Scientist: The target is the ribosomal subunit interface protein from Haliscomenobacter, possibly a single domain of it. The site is a mostly helical surface, and the binder is a 63-residue minibinder.

Target sequence: MKVDIQAPFQVFEHTQVMIEDKLNKMSTFYDHILGAKVFLRDDVNPFLHKPSRVVEIQLDVPGTTLFAEATEDTFEKALTSAAEKVKKQILKHKDKL

Starting binder: MTRQERVREAARRSGLPFATFVLIMLDIAERNGQSIEGEGFYDAFEENQDEIDAAVREELRRR

Predicted complex (target, then binder):
């Protein structure tokens, strides 16, 4: 499926490969995913000493768009967390069809 | 030569597609508990040369 990656900074090539691999593997759970958009950002809050790497995933599926977001201390962890959240929504969406 | 160019050259010499070569590196880094965030990816590349070579040979054997 087509994966569109957007960020307000230049994304390393290996990060792009990692994201595409993670999203394409979701097709093993649901083969009607029409496309995906992945947004990366740093959500800096110096007062809270919190993880700042944010990954947002939007999956286009028949009839709707599924959305998940996660914040972790690396984009890899945030991607994994957001992907698990959207996977749960995929399974729930399948059960409604 | 930049660190990125070195990785691309290594991928080209391996005979594997770039994305496949990167996924091999990511898998090795994960098994070794190494960070791949940003420049950490290149540190892992440099540290894992023997493991990368072995995994590349195994992947080529399967093709």
């Amino acid at each position: 499926m087509k994966v569109d990656i957007q960020a307000p900074f230049q994304v390393f090539e290996h990060t792009q490969v990692m994201i595409e691999d993670k999203l394409n593997k979701m097709s093993t759970f649901y083969d009607h995913i029409l496309g995906a958009k992945v947004f990366l950002r740093d959500d800096v809050n110096p007062f809270l000493h919190k993880p700042s790497r944010v990954v947002e995933i939007q999956l286009d599926v028949p009839g709707t768009t599924l959305f998940a977001e996660a914040t972790e201390d690396t984009f890899e962890k945030a991607l994994t967390s957001a992907a698990e959240k959207v996977k749960k929504q995929i399974l729930k969406h399948k059960d409604k069809l | 030569m930049t660190r990125q160019e070195r990785v691309r050259e290594a991928a080209r010499r391996s005979g594997l597609p770039f994305a496949t070569f990167v996924l091999i590196m990511l898998d090795i880094a994960e098994r070794n508990g190494q960070s791949i965030e940003g420049e950490g990816f290149y540190d892992a590349f440099e540290e894992n040369q023997d493991e990368i070579d072995a995994a590349v040979r195994e992947e080529l054997r399967r093709r």

How do they meet?

Colleague: All structures and outcomes here are computational predictions, not measurements. Binder helix 2 lies against target E13, H14, V17, M18 and D21. From helix 1, binder Q4 hydrogen-bonds to target E13, and R8 forms a salt bridge with it. A binder loop reaches target H14, R53 and T74 to E76, while helix 3 covers target F12 and H14.

Scientist: Each mutant is built on the running best, initially the starting design. What does V22M+E39M do?

Colleague: It ranks worse. Binder V22, in helix 2, rests against target H14 and V17, while E39, in helix 3, only grazes target F12. The mutant has no reliable placement on the target. A long methionine may fit poorly in valine's space, but the two substitutions aren't separated.

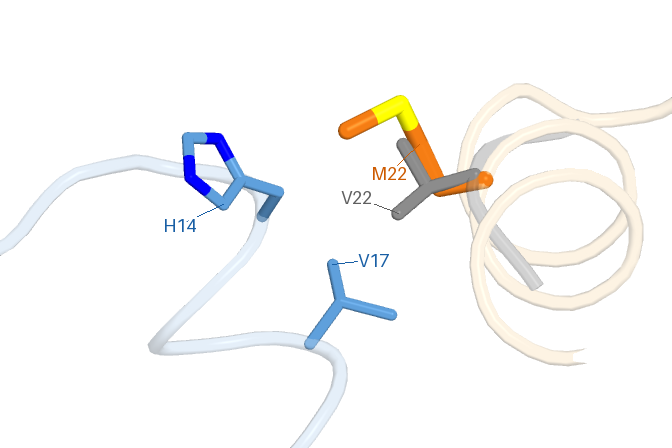
Binder V22M beside target H14 and V17, with the old side chain gray, the new one orange and target residues blue. Only one of the repeated predictions is pictured each time, with dashes for its possible hydrogen bonds; the text goes by what most predictions agree on, which may be fewer bonds.

Scientist: What about F41L?

Colleague: It comes out about level in the prediction and isn't kept. Leucine, like phenylalanine, meets target H14 from helix 3, so an aromatic ring seems dispensable here. Binder E39 gains contact with target F12, while binder I36 loses its backbone hydrogen bond to target H14.

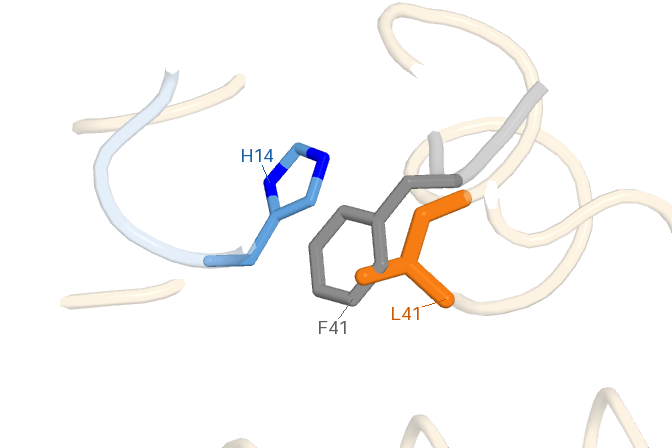
Binder F41L beside target H14.

Scientist: And L23E+E37Y?

Colleague: That is expected to be a far weaker binder. Binder L23, in helix 2, contacts target V17 and D21. Binder E37, in the loop, forms a salt bridge with target R53, touches T74 and hydrogen-bonds to the F75 backbone. No convincing complex emerges for the mutant. Glutamate could be repelled by D21, and tyrosine has no charge to offer R53.

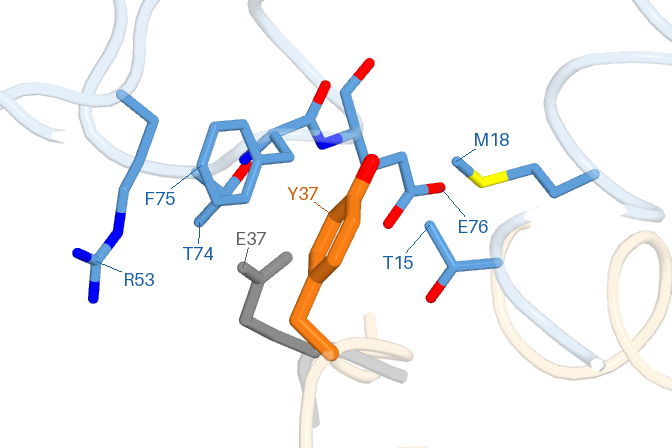
Binder E37Y among target T15, M18, R53, T74, F75 and E76.

Scientist: How does F18I+I36V+E39D fare?

Colleague: It ranks far worse. Binder F18, in helix 2, normally leans on target E13, and I36, in the loop, on target E76. All three side chains shrink, including E39 near target F12, which may loosen the packing. The mutant's position is too uncertain to confirm that.

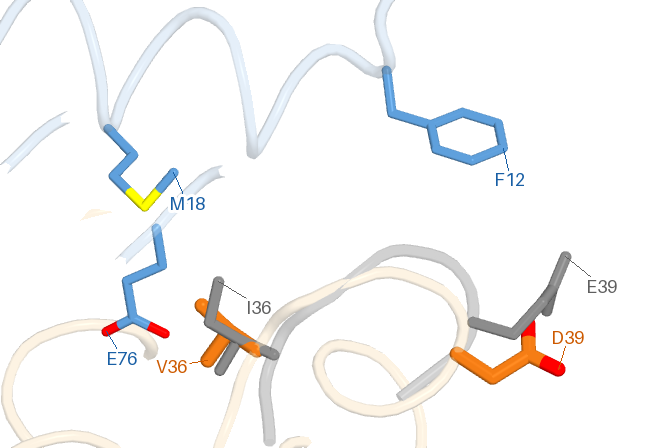
Binder I36V and E39D with target F12, M18 and E76.

Scientist: And F18E+I36L+E39G, at the same positions?

Colleague: It falls far behind in the prediction, with no dependable binding arrangement. Glutamate would bring negative charge toward target E13, leucine reshapes the loop's contact with target E76, and glycine may destabilize helix 3. Any of these could contribute.

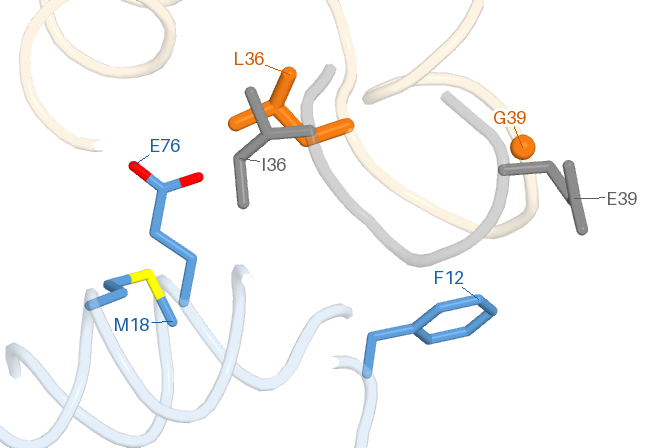
Binder I36L and E39G, overlaid on the earlier design's pose, with target F12, M18 and E76.

Scientist: What happens with T2S?

Colleague: Predicted affinity is essentially unchanged, so T2 stays. Neither threonine nor serine makes lasting contact with the target from this loop at the binder's N-terminus.

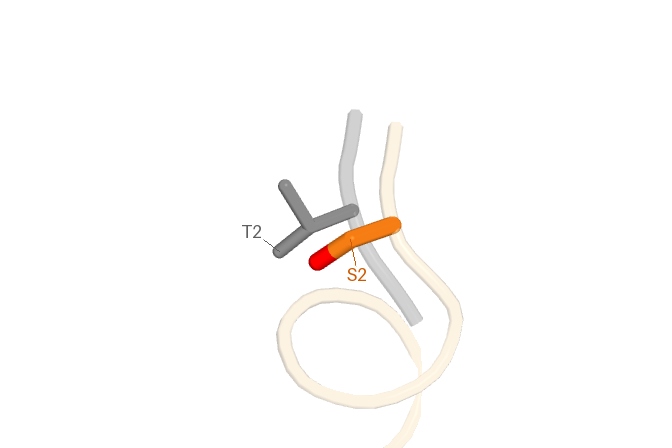
Binder T2S, with no target residue near enough to draw.

Scientist: What does F41I give?

Colleague: It is expected to reduce affinity sharply. The original phenylalanine sits against target H14, but the mutant can't be placed with confidence. Since leucine is tolerated, hydrophobicity alone seems insufficient. Isoleucine branches closer to the backbone, which may suit this helical position poorly.

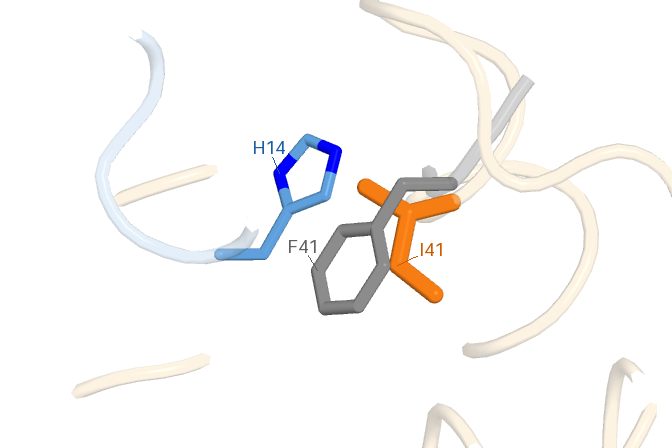
Binder F41I beside target H14.

Scientist: How about I36L+E37K?

Colleague: It ranks far worse, and its contacts are unresolved. Lysine puts a positive charge where binder E37 pairs with the positive target R53, so repulsion is plausible. The altered shape at binder position 36, beside target E76, could also matter.

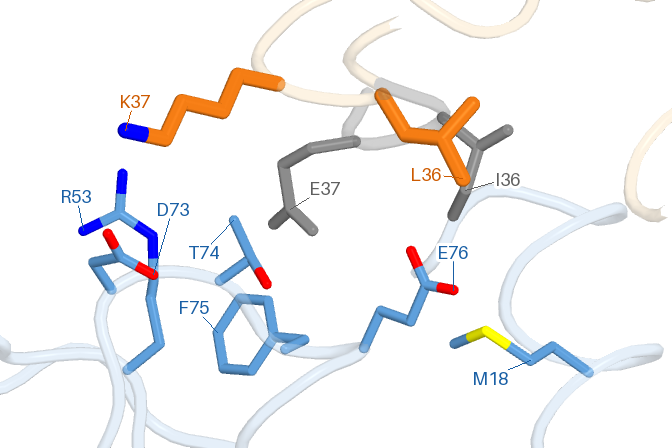
Binder E37K and I36L with target M18, R53, D73, T74, F75 and E76.

Scientist: And V22Y+G38S?

Colleague: It comes out behind in the prediction. Binder Y22 still meets target H14 and V17, and adds packing and a hydrogen bond to E13. However, binder Q4 loses its hold on E13, and binder A19 leaves V17. In the loop, S38 touches target F12 but lacks glycine's backbone hydrogen bond to H14. The larger side chains may make new contacts at the expense of better ones.

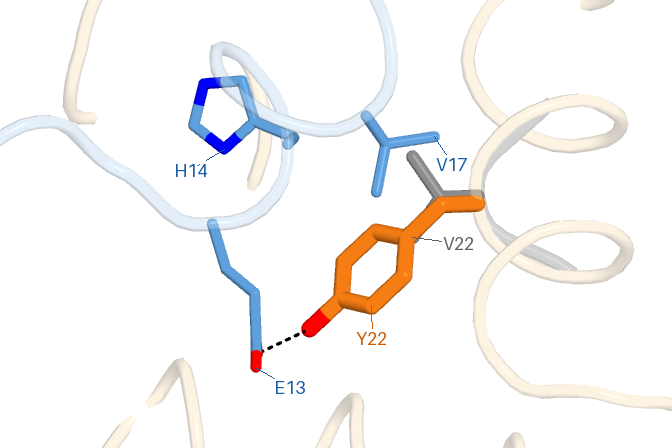
Binder V22Y with target E13, H14 and V17.

Scientist: What does L23A do?

Colleague: It is expected to make a much weaker binder, with no well-defined placement. Alanine probably can't reach across target V17 and D21 as leucine does. This single substitution suggests that hydrophobic bulk matters here, apart from any question of charge.

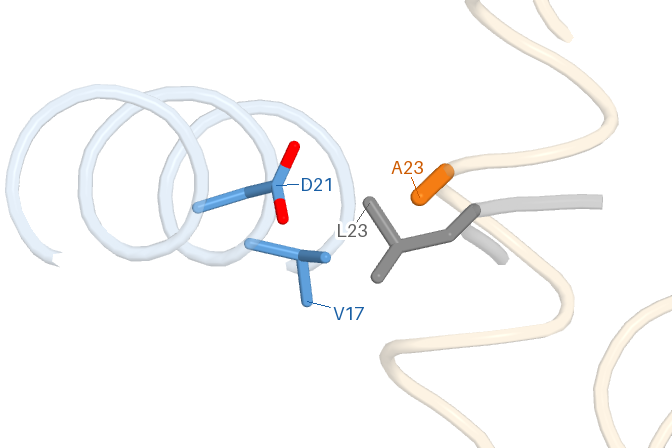
Binder L23A with target V17 and D21.

Scientist: What about Q4M+V22L?

Colleague: It ranks far worse and yields no trustworthy complex. Methionine can't replace the hydrogen bond from binder Q4 to target E13, and leucine may crowd target H14 and V17. Methionine, tyrosine and leucine at position 22 all accompany setbacks, though always alongside another substitution.

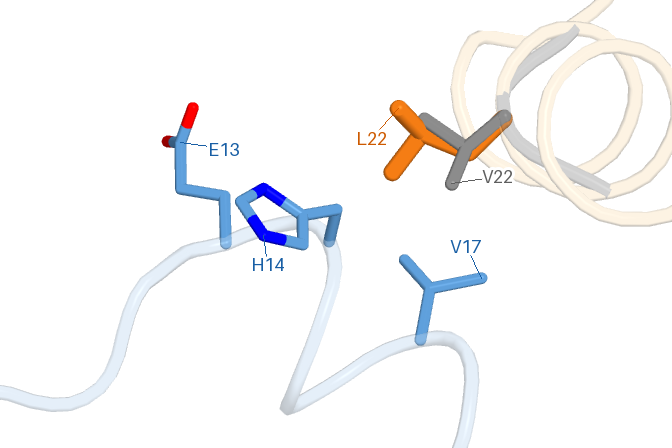
Binder V22L, overlaid on the earlier design's pose, with target E13, H14 and V17.

Scientist: How does E37M+F41W compare?

Colleague: It lands far behind in the prediction, and how it would sit is unclear. Methionine lacks the charge for a salt bridge to target R53, while tryptophan may be too large for the space against target H14. The starting design remains the running best.

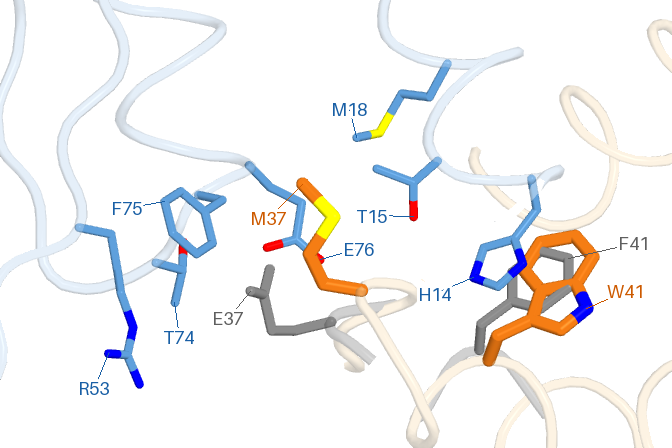
Binder E37M and F41W with target H14, T15, M18, R53, T74, F75 and E76.

Scientist: And Q4N?

Colleague: It ranks better and becomes the running best. The shorter amide keeps both the hydrogen bond and the packing with target E13. Binder E39 gains target F12, and binder I36 loses its backbone bond to target H14. Those same shifts occur with F41L without benefit, so the contacts don't clearly explain the gain.

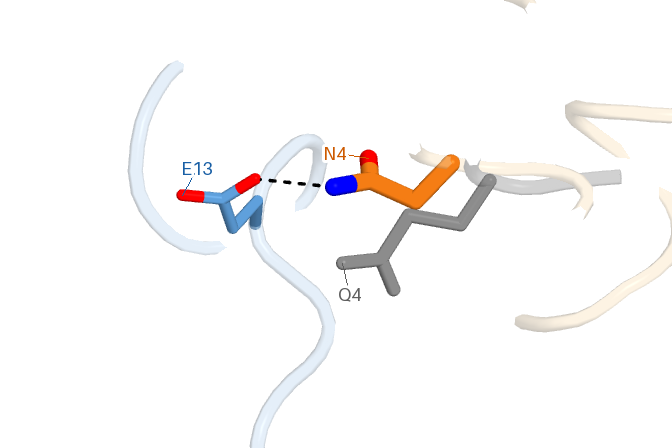
Binder Q4N beside target E13.

Scientist: With N4 in place, what does A19K+E30K do?

Colleague: It is expected to enhance affinity, and both helix 2 substitutions carry forward. Binder K19 retains alanine's contact with target V17 and adds a salt bridge to E20. Binder E30 has no steady partner, whereas K30 pairs with target E76. The lysines appear to complement this acidic surface, though their individual shares are unknown.

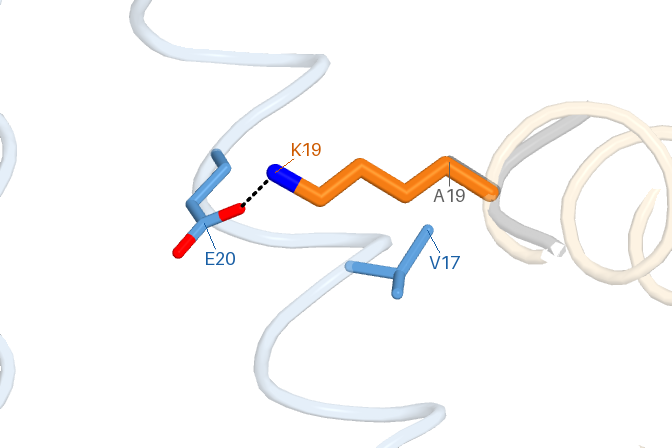
Binder A19K with target V17 and E20.

Scientist: What happens with N4E+K19A+G38D?

Colleague: It ranks far worse than the running best. Binder E4 still touches target E13, but now sets like charges together. Binder A19 keeps target V17 and gives up the bridge to E20. Binder D38 preserves the backbone bond to target H14 and adds contact with F12. Binder I36 also regains its bond to H14, and E37 settles against target F75. The poorer charge matching plausibly outweighs these additions.

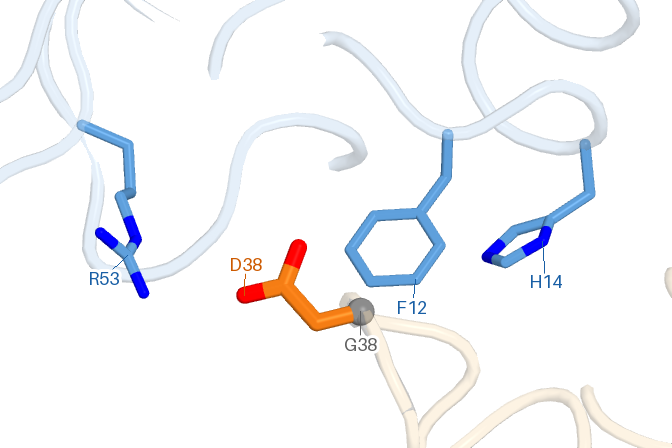
Binder G38D with target F12, H14 and R53.

Scientist: How about E37S?

Colleague: It is expected to be a weaker binder, so E37 stays. Serine still touches target T74 but loses the salt bridge to R53 and the hydrogen bond to the F75 backbone. This isolates the position and suggests that glutamate's charge and reach are useful.

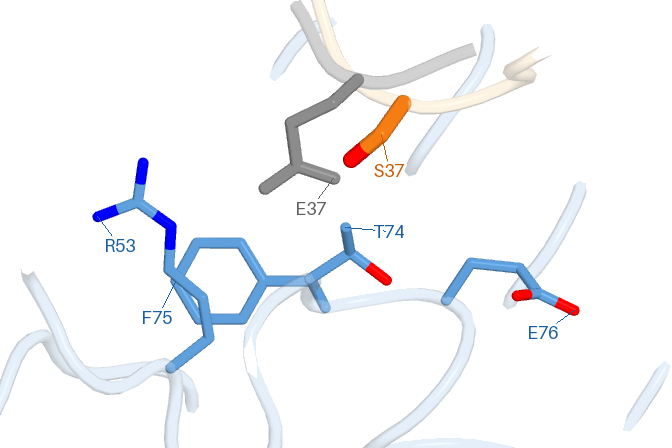
Binder E37S with target R53, T74, F75 and E76.

Scientist: And M25A+I28V+E58A?

Colleague: It comes out ahead in the prediction and becomes the running best. Binder positions 25 and 28, in helix 2, and 58, in helix 3, have no consistent target contact before or after, so the interface offers no explanation. The smaller side chains might change how the binder's own helices settle.

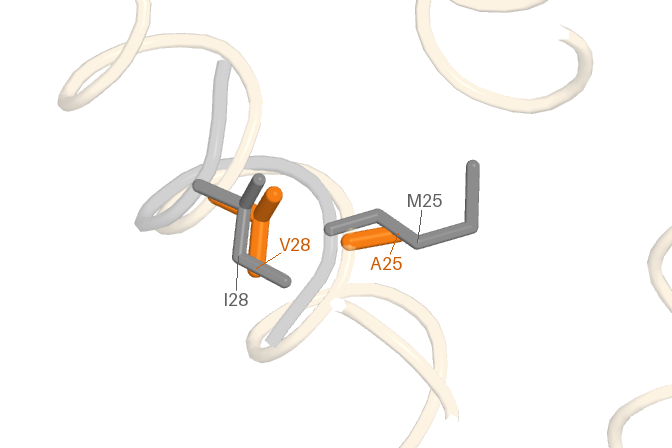
Binder M25A and I28V, with no target residue near enough to draw.

Scientist: Which design is best overall?

Colleague: The one carrying Q4N+A19K+M25A+I28V+E30K+E58A. It ranks far better than the start, and its interface is predicted with confidence.

Its sequence is: MTRNERVREAARRSGLPFKTFVLIALDVAKRNGQSIEGEGFYDAFEENQDEIDAAVRAELRRR

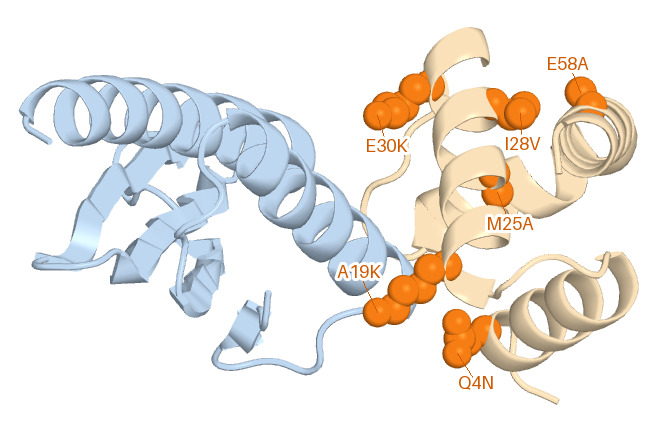
The whole final complex, with the target pale blue, the binder pale orange and side chains that differ from the start as orange spheres.

Scientist: So what does this target want from a binder?

Colleague: The predictions favor a closely fitted hydrophobic center with matching polar groups around it. In the center, binder V22, L23 and L26 cover target H14, V17 and M18, while F41 and Y42 meet H14, and Y42 also meets F12. Position 23 favors leucine's bulk, position 41 accepts phenylalanine or leucine, and position 22 probably suits a compact side chain.

Around that center, they favor binder asparagine at position 4 facing target E13, alongside R8 and F18, and glutamate at 37 facing target R53. Lysines at 19 and 30, assessed as a pair, suit target E20 and E76. The roles of binder R8, L26 and Y42 rest on modelled contacts alone.

The predictions argue against alanine at 23, isoleucine at 41 and giving up the acid at 37. Less directly, since the evidence comes from combined substitutions, they discourage acids facing target E13 or D21, extra bulk at binder position 22, and replacing I36 or G38 in the binder's loop.